How does a protein grip a surface where large aromatic side chains lie among charged groups and exposed backbone? It has to cover the greasy parts without crowding them or stranding polar atoms. Here the surface belongs to a bacterial DUF3795 domain-containing protein, and the binder is a nanobody.

Target: MDTGWLAACGLDCGPCEIRLAPADEVAARVVVDWFRSQGWLAEGEGMAQVLDRKMYCTGCLGSRETHWSADCWILTCCVDQRGHDNCAQCERFPCPRLVDWARQNEGYGAALARLQRLHAGSGMPPA

Starting nanobody: QVQLVESGGRLVQTGGSLRLSCAASGDTGGRWIMGWFRQAPGKEREFVAAIKGSGGKAYYADSVAGRFTISRDNAKNTVALQMNSLKPEDTAIYYCAAMSPSMGGRPKQYWGQGTQVTVSS

Predicted complex (target, then binder):
Amino acid sequence: MDTGWLAACGLDCGPCEIRLAPADEVAARVVVDWFRSQGWLAEGEGMAQVLDRKMYCTGCLGSRETHWSADCWILTCCVDQRGHDNCAQCERFPCPRLVDWARQNEGYGAALARLQRLHAGSGMPPA
Amino acid sequence: QVQLVESGGRLVQTGGSLRLSCAASGDTGGRWIMGWFRQAPGKEREFVAAIKGSGGKAYYADSVAGRFTISRDNAKNTVALQMNSLKPEDTAIYYCAAMSPSMGGRPKQYWGQGTQVTVSS
């Protein structure tokens, strides 16, 4: 449970409304209001449509049917092929492709930094 | 940075068919729901169709349901919109859109430049 809502890429999905919405009424309202405001849901549509259309996520260790990006290369490599919970557990961490991915925005950069802290705490030498 | 590039828009006759394509450049990690919106002259942009992931469930605006089909090829990181039984009211600039989750916030959205579809009488 120590990394239960940590994504394979290092995103912290604990507070993510997209993950929380199926079981938390406050998160569900936030998600529905946002999707409507951006046009992804019609005005009369709500959480029933979010659930039916699988517009939510159950995390990288959950079902691929309910993952935001089922074909994510990080998920495929890390979890499906190598059997890790996240990339900080990989002996090649941080691989060049993950580093390049993390440069795309601040959120992905923060995710990599989180994994770097986990990797350092594991006692493994720096790559 | 992620970039979305649409293609396939052109002039077609009423009742005709057309296939639009959208390619996402950059290494997205596959963490996206993708879709199509359109904007007719003098109107606000409106939702057309969306699909989540490879083989994910597709959904459609009522105005196009049964006539349009969205599909996604995650290996090529592309999404396509097959448009059948076209009507003059389908005339619009069609935009590819993508939506990714963000850390503790609202999903981030990306938009293409658009491709013109014109349906003649």
């Amino acid at each position: 449970m120590d990394t239960g809502w940590l994504a394979a890429c290092g995103l912290d999905c604990g507070p993510c409304e997209i993950r929380l919405a199926p079981a938390d009424e406050v998160a569900a309202r936030v998600v529905v209001d946002w999707f409507r405001s951006q046009g992804w849901l019609a005005e009369g549509e709500g959480m029933a449509q979010v659930l039916d259309r699988k517009m939510y996520c159950t995390g990288c260790l959950g079902s691929r049917e309910t993952h935001w990006s089922a074909d994510c290369w990080i998920l495929t490599c890390c979890v499906d092929q190598r059997g890790h919970d996240n990339c900080a557990q990989c002996e090649r961490f941080p691989c060049p492709r993950l580093v390049d991915w993390a440069r795309q925005n601040e959120g992905y950069g923060a995710a990599l930094a989180r994994l770097q802290r986990l990797h350092a705490g594991s006692g493994m030498p720096p790559a | 940075q992620v970039q979305l590039v649409e293609s396939g828009g052109r002039l077609v006759q009423t009742g005709g068919s057309l296939r639009l394509s959208c390619a996402a450049s950059g290494d997205t990690g596959g963490r996206w729901i993708m879709g199509w919106f359109r904007q007719a002259p003098g109107k606000e942009r409106e939702f057309v169709a969306a699909i989540k992931g490879s083989g994910g469930k597709a959904y459609y605006a009522d105005s196009v349901a049964g006539r349009f089909t969205i599909s996604r090829d995650n290996a090529k990181n592309t999404v396509a919109l097959q448009m059948n039984s076209l009507k003059p009211e389908d005339t619009a600039i069609y935009y590819c859109a993508a939506m990714s989750p963000s850390m503790g916030g609202r999903p981030k959205q990306y938009w293409g430049q658009g491709t013109q579809v014109t349906v003649s009488s």

Every structure and binding outcome here is predicted, and none is measured. Numbering runs sequentially along each chain, without an antibody scheme. Each round makes substitutions in the template, the best nanobody so far.

## Round 1: CDR1

Do T28Y, G29S and G30H make the nanobody stick better? T28 and G29 graze target W101, and G30's backbone hydrogen-bonds to target S69.

No, predicted binding worsens, so the template stays. H30 packs on target D71 in place of that bond, Y28 and S29 find no steady partner, and binder D27 loses target W73 and R97. The loop may resist so much added bulk.

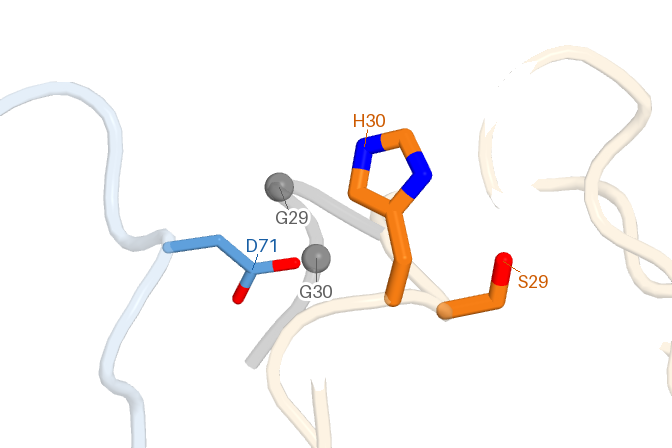
G30H and G29S near target D71, with old side chains gray, new ones orange and target residues blue. Here and below, any dashes link polar atoms that lie close in one sampled model; the text goes by what most predictions agree on, which may be fewer bonds.

## Round 2: CDR1 and CDR3

Which way do G29F, M99A and M103E move binding? G29 brushes target C72, W73 and W101, M99 packs on target W34, F35, W40 and W68, and M103 on target L11 and D12.

Upward, by prediction, and all three enter the template. A99 still touches W34 and W40, E103 keeps L11 and forms a salt bridge with target R114, and F29 has no steady contact. The new charge pair or reduced crowding may help. Binder D27 again loses its partners, so they seem dispensable.

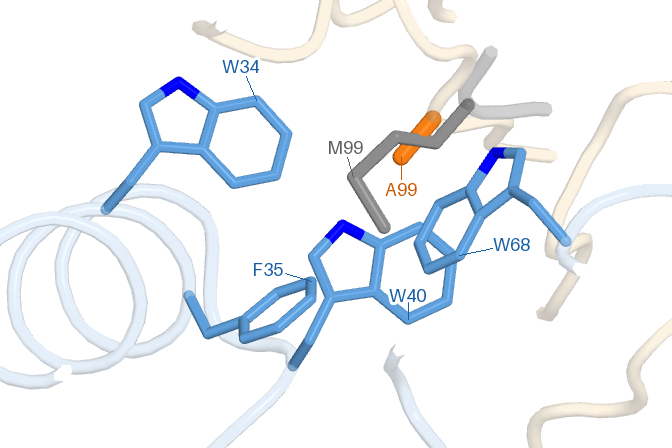
M99A beside target W34, F35, W40 and W68.

## Round 3: CDR2 and CDR3

How does binding shift with K52Y and S100Y? K52 packs on target K54 and hydrogen-bonds to its backbone, while S100 skims target W68.

Predicted binding holds level, and the template stays. Y52 packs on target W40, R53 and M55, perhaps offsetting the lost bond. Y100 makes only glancing contacts.

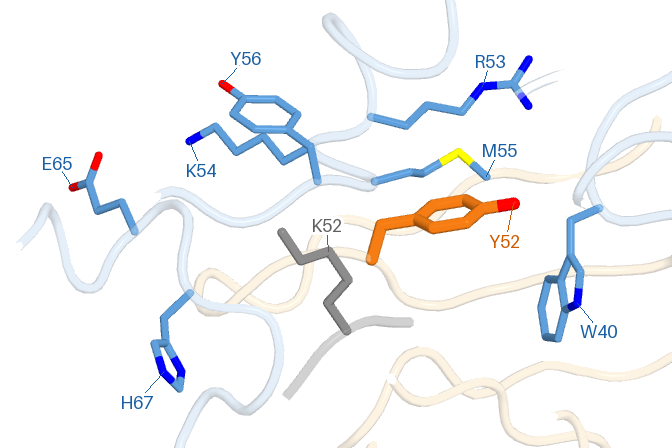
K52Y among target W40, R53, K54 and M55.

## Round 4: CDR3

What verdict do A97S and P101G earn? A97 rests on target W40, and P101 on target W68.

Neutral in the prediction, so neither is kept. S97, still small, reaches W40, while G101 only brushes W68. The proline's packing there seems to matter little.

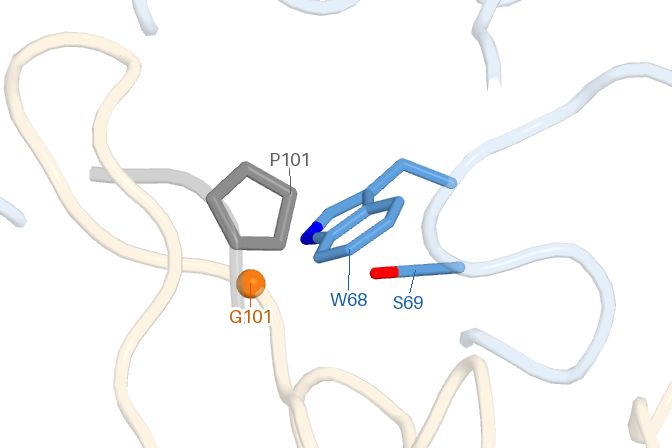
P101G near target W68 and S69.

## Round 5: CDR1 and CDR3

What would you expect from G26S and P101T? G26 has no steady partner, and P101 lies against target W68.

Probably no change in binding, and the template stands. T101 takes over the W68 contact and S26 grazes target Q104, suggesting that both positions allow some variety.

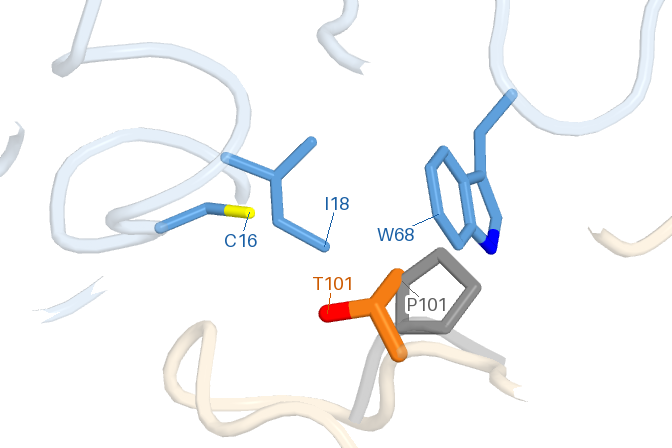
P101T beside target C16, I18 and W68.

## Round 6: CDR1 and CDR2

Do D27P, G35Q and S54T tighten the grip? All three old residues make only light contact: D27 with target Q104 and Y108, G35 with target W40, and S54 with target A70.

No, predicted binding is far worse, and they are dropped. No reliable pose emerges. Glutamine may crowd W40, or proline may distort CDR1.

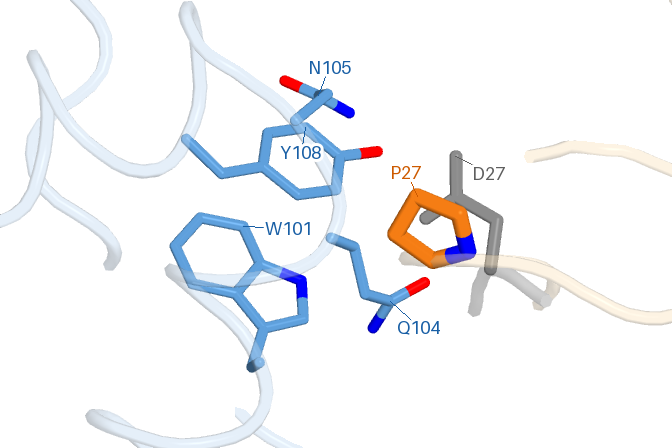
D27P, overlaid on the template's pose, near target W101, Q104, N105 and Y108.

## Round 7: CDR1 and CDR2

In what direction do I33L and K57T take binding? I33 packs on target W40, M55 and W68, and K57 forms a salt bridge with target D52.

Predicted binding rises, and both join the template. L33 keeps the two tryptophans, T57 packs on target R53, and binder D27 regains target W73 and R97. Leucine may fit the rings better, or removing lysine may ease repulsion near R53.

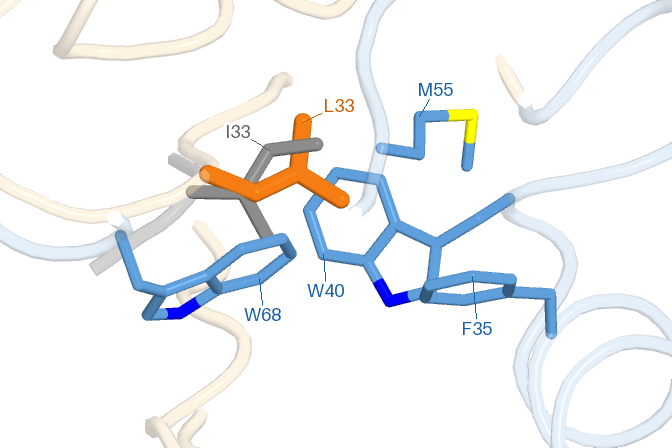
I33L among target F35, W40, M55 and W68.

## Round 8: CDR1 and CDR2

What happens to binding with L33I and A50V? Both old residues touch target W40, and L33 also meets target W68.

It likely weakens, so the template stays. V50 keeps W40, but I33 exchanges it for target M55. Binder F29 loses target Q104, and binder R31 loses its bonds to target A70's backbone. Branching close to the backbone may shift CDR1.

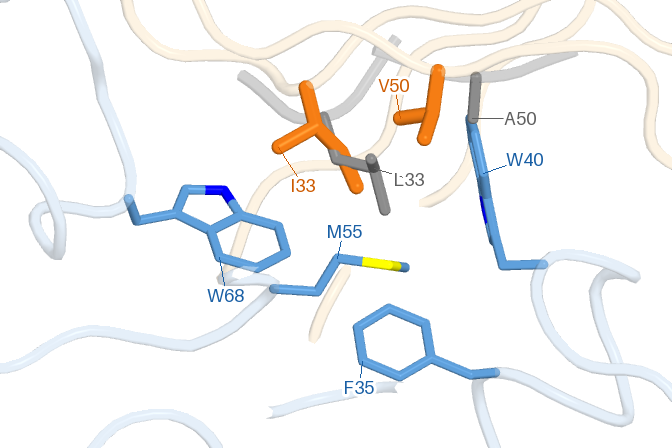
L33I and A50V beside target F35, W40, M55 and W68.

## Round 9: CDR2 and CDR3

How would you judge S54P and P107L? S54 hydrogen-bonds to the backbone of target R64 and H67, and P107 packs on target I18 and W34.

Predicted binding is flat, and neither is kept. L107 adds target F35, while P54 gives up the bonds and packs on target A70 and D71. Gain and loss may cancel.

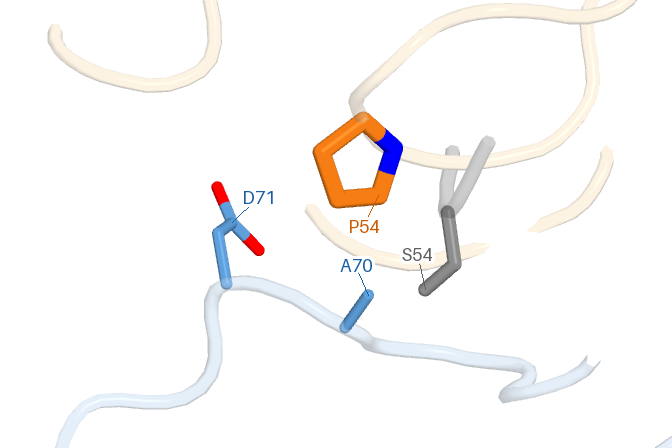
S54P near target A70 and D71.

## Round 10: CDR1 and CDR3

What should G26E, F29E and A99K do to binding? G26 brushes target Q104 and F29 packs on it. A99 touches target W34 and W40, and its backbone bonds to target W68.

Probably weaken it greatly, so all are discarded. The prediction yields no trustworthy pose. Burying lysine's charge among tryptophans is a plausible cause, though the glutamates may contribute.

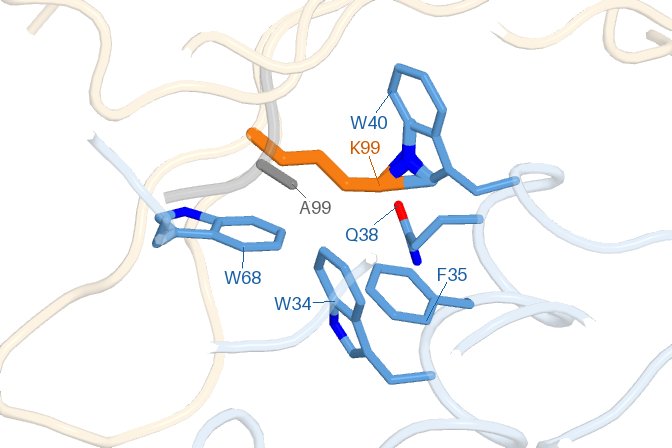
A99K among target W34, F35, Q38, W40 and W68.

## Round 11: CDR1 and CDR3

Do T28L, S102K and G105Y improve binding? T28 skims target W101, Q104 and Y108, S102 target C16, and G105 target P15 and E17.

No, predicted binding falls, and the template stays. K102 packs on C16 and forms a salt bridge with E17, but L28 and Y105 find no steady partner. Binder F29 and R31 lose the same contacts as in round 8, which may outweigh the bridge.

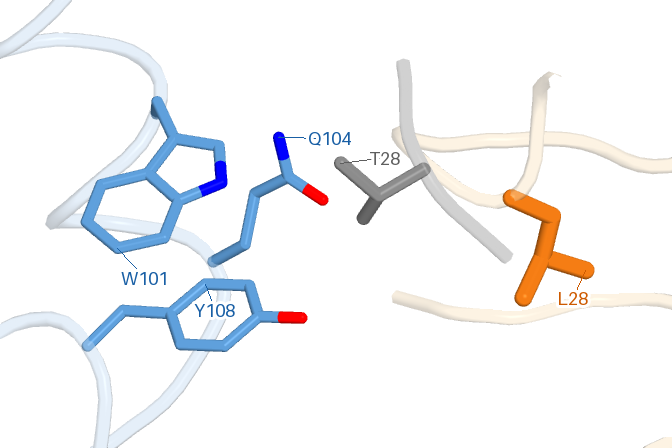
T28L near target W101, Q104 and Y108.

## Round 12: CDR1 and CDR3

Where do G26N and P107L send binding? G26 grazes target Q104, and P107 sits against target I18 and W34.

Predicted binding stays put, as does the template. N26 hydrogen-bonds to Q104 and L107 again reaches target F35. Binder D27 loses target W73 and binder F29 loses Q104, possibly offsetting these gains.

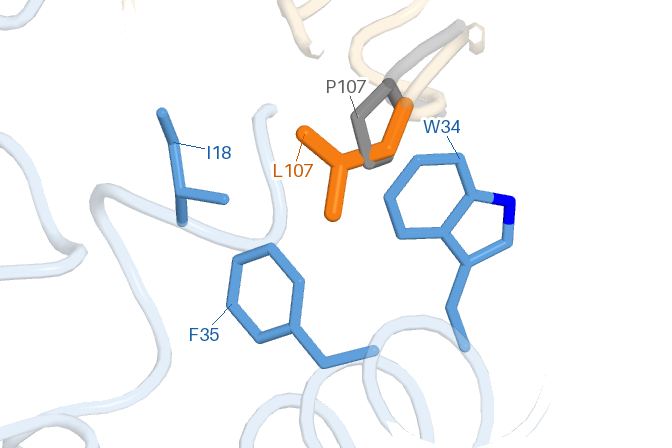
P107L beside target I18, W34 and F35.

## Round 13: CDR1 and CDR3

How does binding respond to L33Y and G105D? L33 packs on target W40 and W68, and G105 lies lightly against target P15 and E17.

It likely weakens, and both are set aside. Y33 adds target M55, but D105 brings negative charge close to E17, and binder R31 loses its bonds to target A70. Repulsion or the bulkier ring could be responsible.

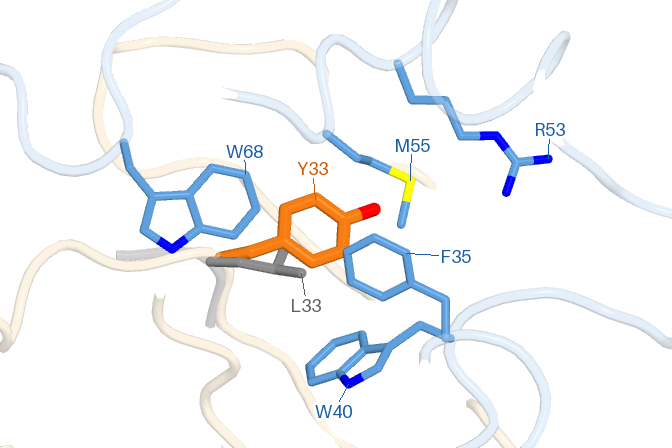
L33Y among target F35, W40, R53, M55 and W68.

## Round 14: All three CDRs

What is your verdict on R31Y, Y59D and A97W? R31 hydrogen-bonds to the backbone of target A70 and D71. Y59 bonds to target W40's backbone and packs on target R53 and M55, while A97 touches W40.

Strongly unfavourable by prediction, so the template stays. No dependable pose is found. Two polar anchors are replaced at once, and tryptophan may not fit beside W40.

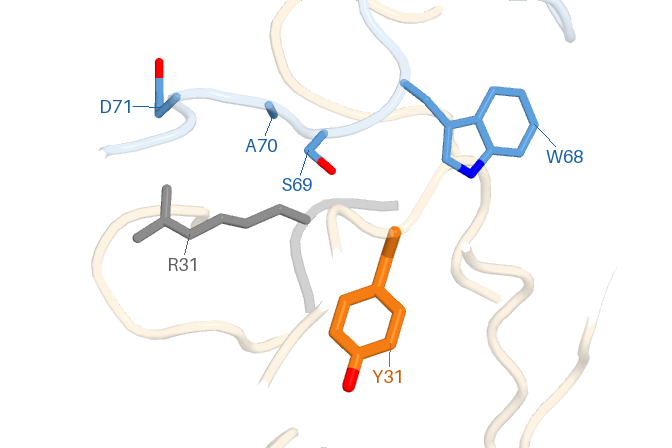
R31Y, overlaid on the template's pose, near target W68, S69, A70 and D71.

## Round 15: CDR1 and CDR2

What do you anticipate from L33V and T57I? L33 lies against target W40 and W68, and T57 against target R53.

Predicted binding drops sharply, and neither is kept. V33 still touches both tryptophans, I57 moves to target K54, and binder F29 and R31 again lose target Q104 and A70. These contacts do not fully explain so large a fall.

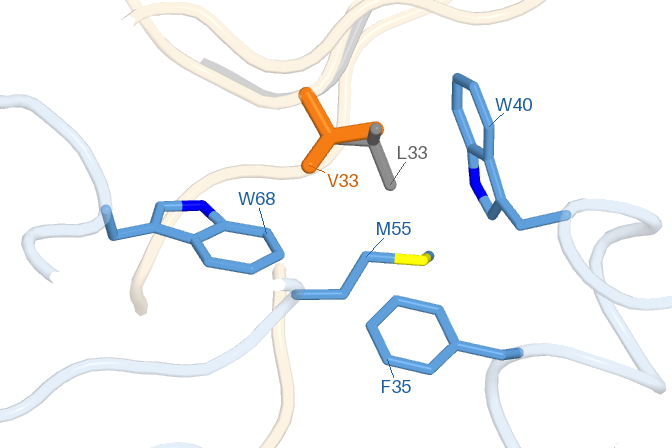
L33V beside target F35, W40, M55 and W68.

## Round 16: CDR3

Do S102D and P107L give a firmer hold? S102 grazes target C16, and P107 packs on target I18 and W34.

Yes, predicted binding improves, and both enter the template. L107 covers target I18, V31, W34 and F35, and its backbone bonds to target E17. Binder F29 settles on target C72 and W101. D102 has no steady contact, yet P107L brought no net gain with other partners, so the aspartate may act through loop shape.

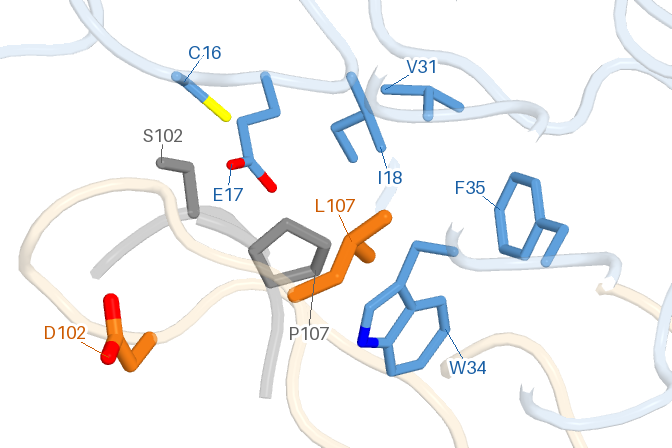
P107L and S102D near target C16, E17, I18, V31, W34 and F35.

## Round 17: CDR1

Which way does binding go with D27R, W32F and G35H? D27 has no steady partner, W32 packs on target W68, and G35 brushes target W40.

Steeply downward in the prediction, so the template stays. No credible pose forms. As in round 6, positions 27 and 35 change together. Crowding at 35 would fit both results but is unproven.

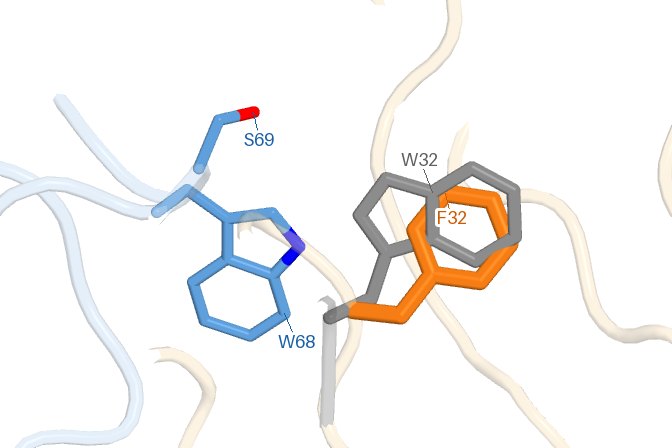
W32F, overlaid on the template's pose, near target W68 and S69.

## Round 18: CDR2 and CDR3

How does binding change with K52S and K108F? K52 bonds to the backbone of target K54 and Y56 and packs on target K54 and W68. K108 skims target W34.

It likely weakens greatly, and both are dropped. The pose becomes too uncertain to read. Serine may lack the reach of lysine or the previously tolerated tyrosine, though F108 could also be responsible.

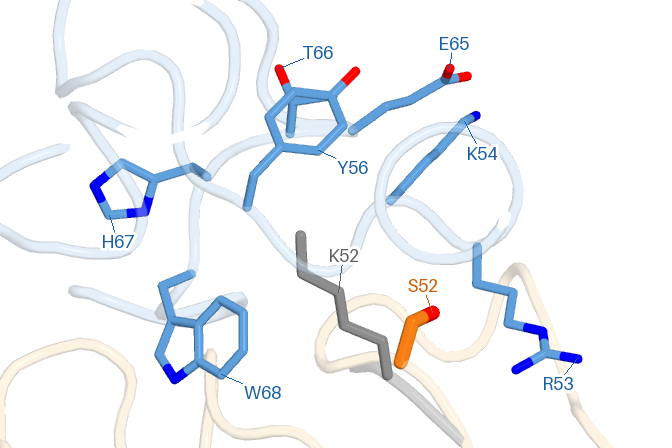
K52S, overlaid on the template's pose, near target K54, Y56, H67 and W68.

## What the target wants

The best design is the round 16 template, predicted to bind far better than the start. It carries G29F, I33L, K57T, M99A, S102D, M103E and P107L.

Final nanobody: QVQLVESGGRLVQTGGSLRLSCAASGDTFGRWLMGWFRQAPGKEREFVAAIKGSGGTAYYADSVAGRFTISRDNAKNTVALQMNSLKPEDTAIYYCAAASPDEGGRLKQYWGQGTQVTVSS

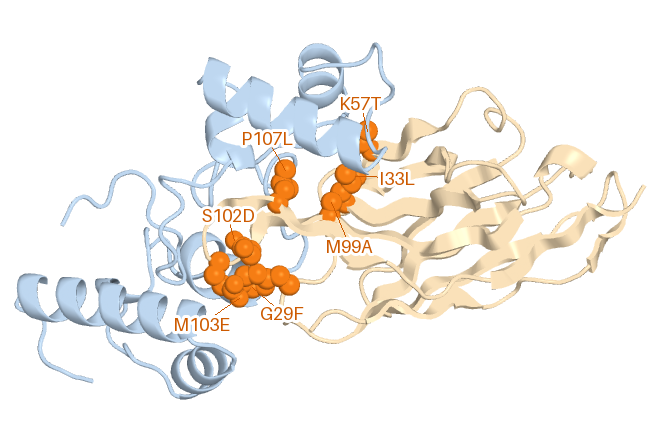
The final complex, with the target pale blue, the binder pale orange and the changed side chains as orange spheres.

The predictions favor close hydrophobic packing around target W34, W40 and W68. On the binder, that means W32, L33 and F37, with small residues at 35, 50, 97 and 99. L107 extends the packing to target I18, V31 and F35, and F29 covers target W101.

Around this core, the favored binder has a long side chain at 52, with K52, S54 and Y59 bonding to target backbone and Q109 to target W40. It also has threonine at 57 and acidic residues at 102 and 103. Position 101 appears tolerant.

The predictions argue against bulk or buried charge beside target W40, replacing binder L33, and placing an acid next to target E17 at binder position 105. Because substitutions always came in groups, each of these preferences remains an inference.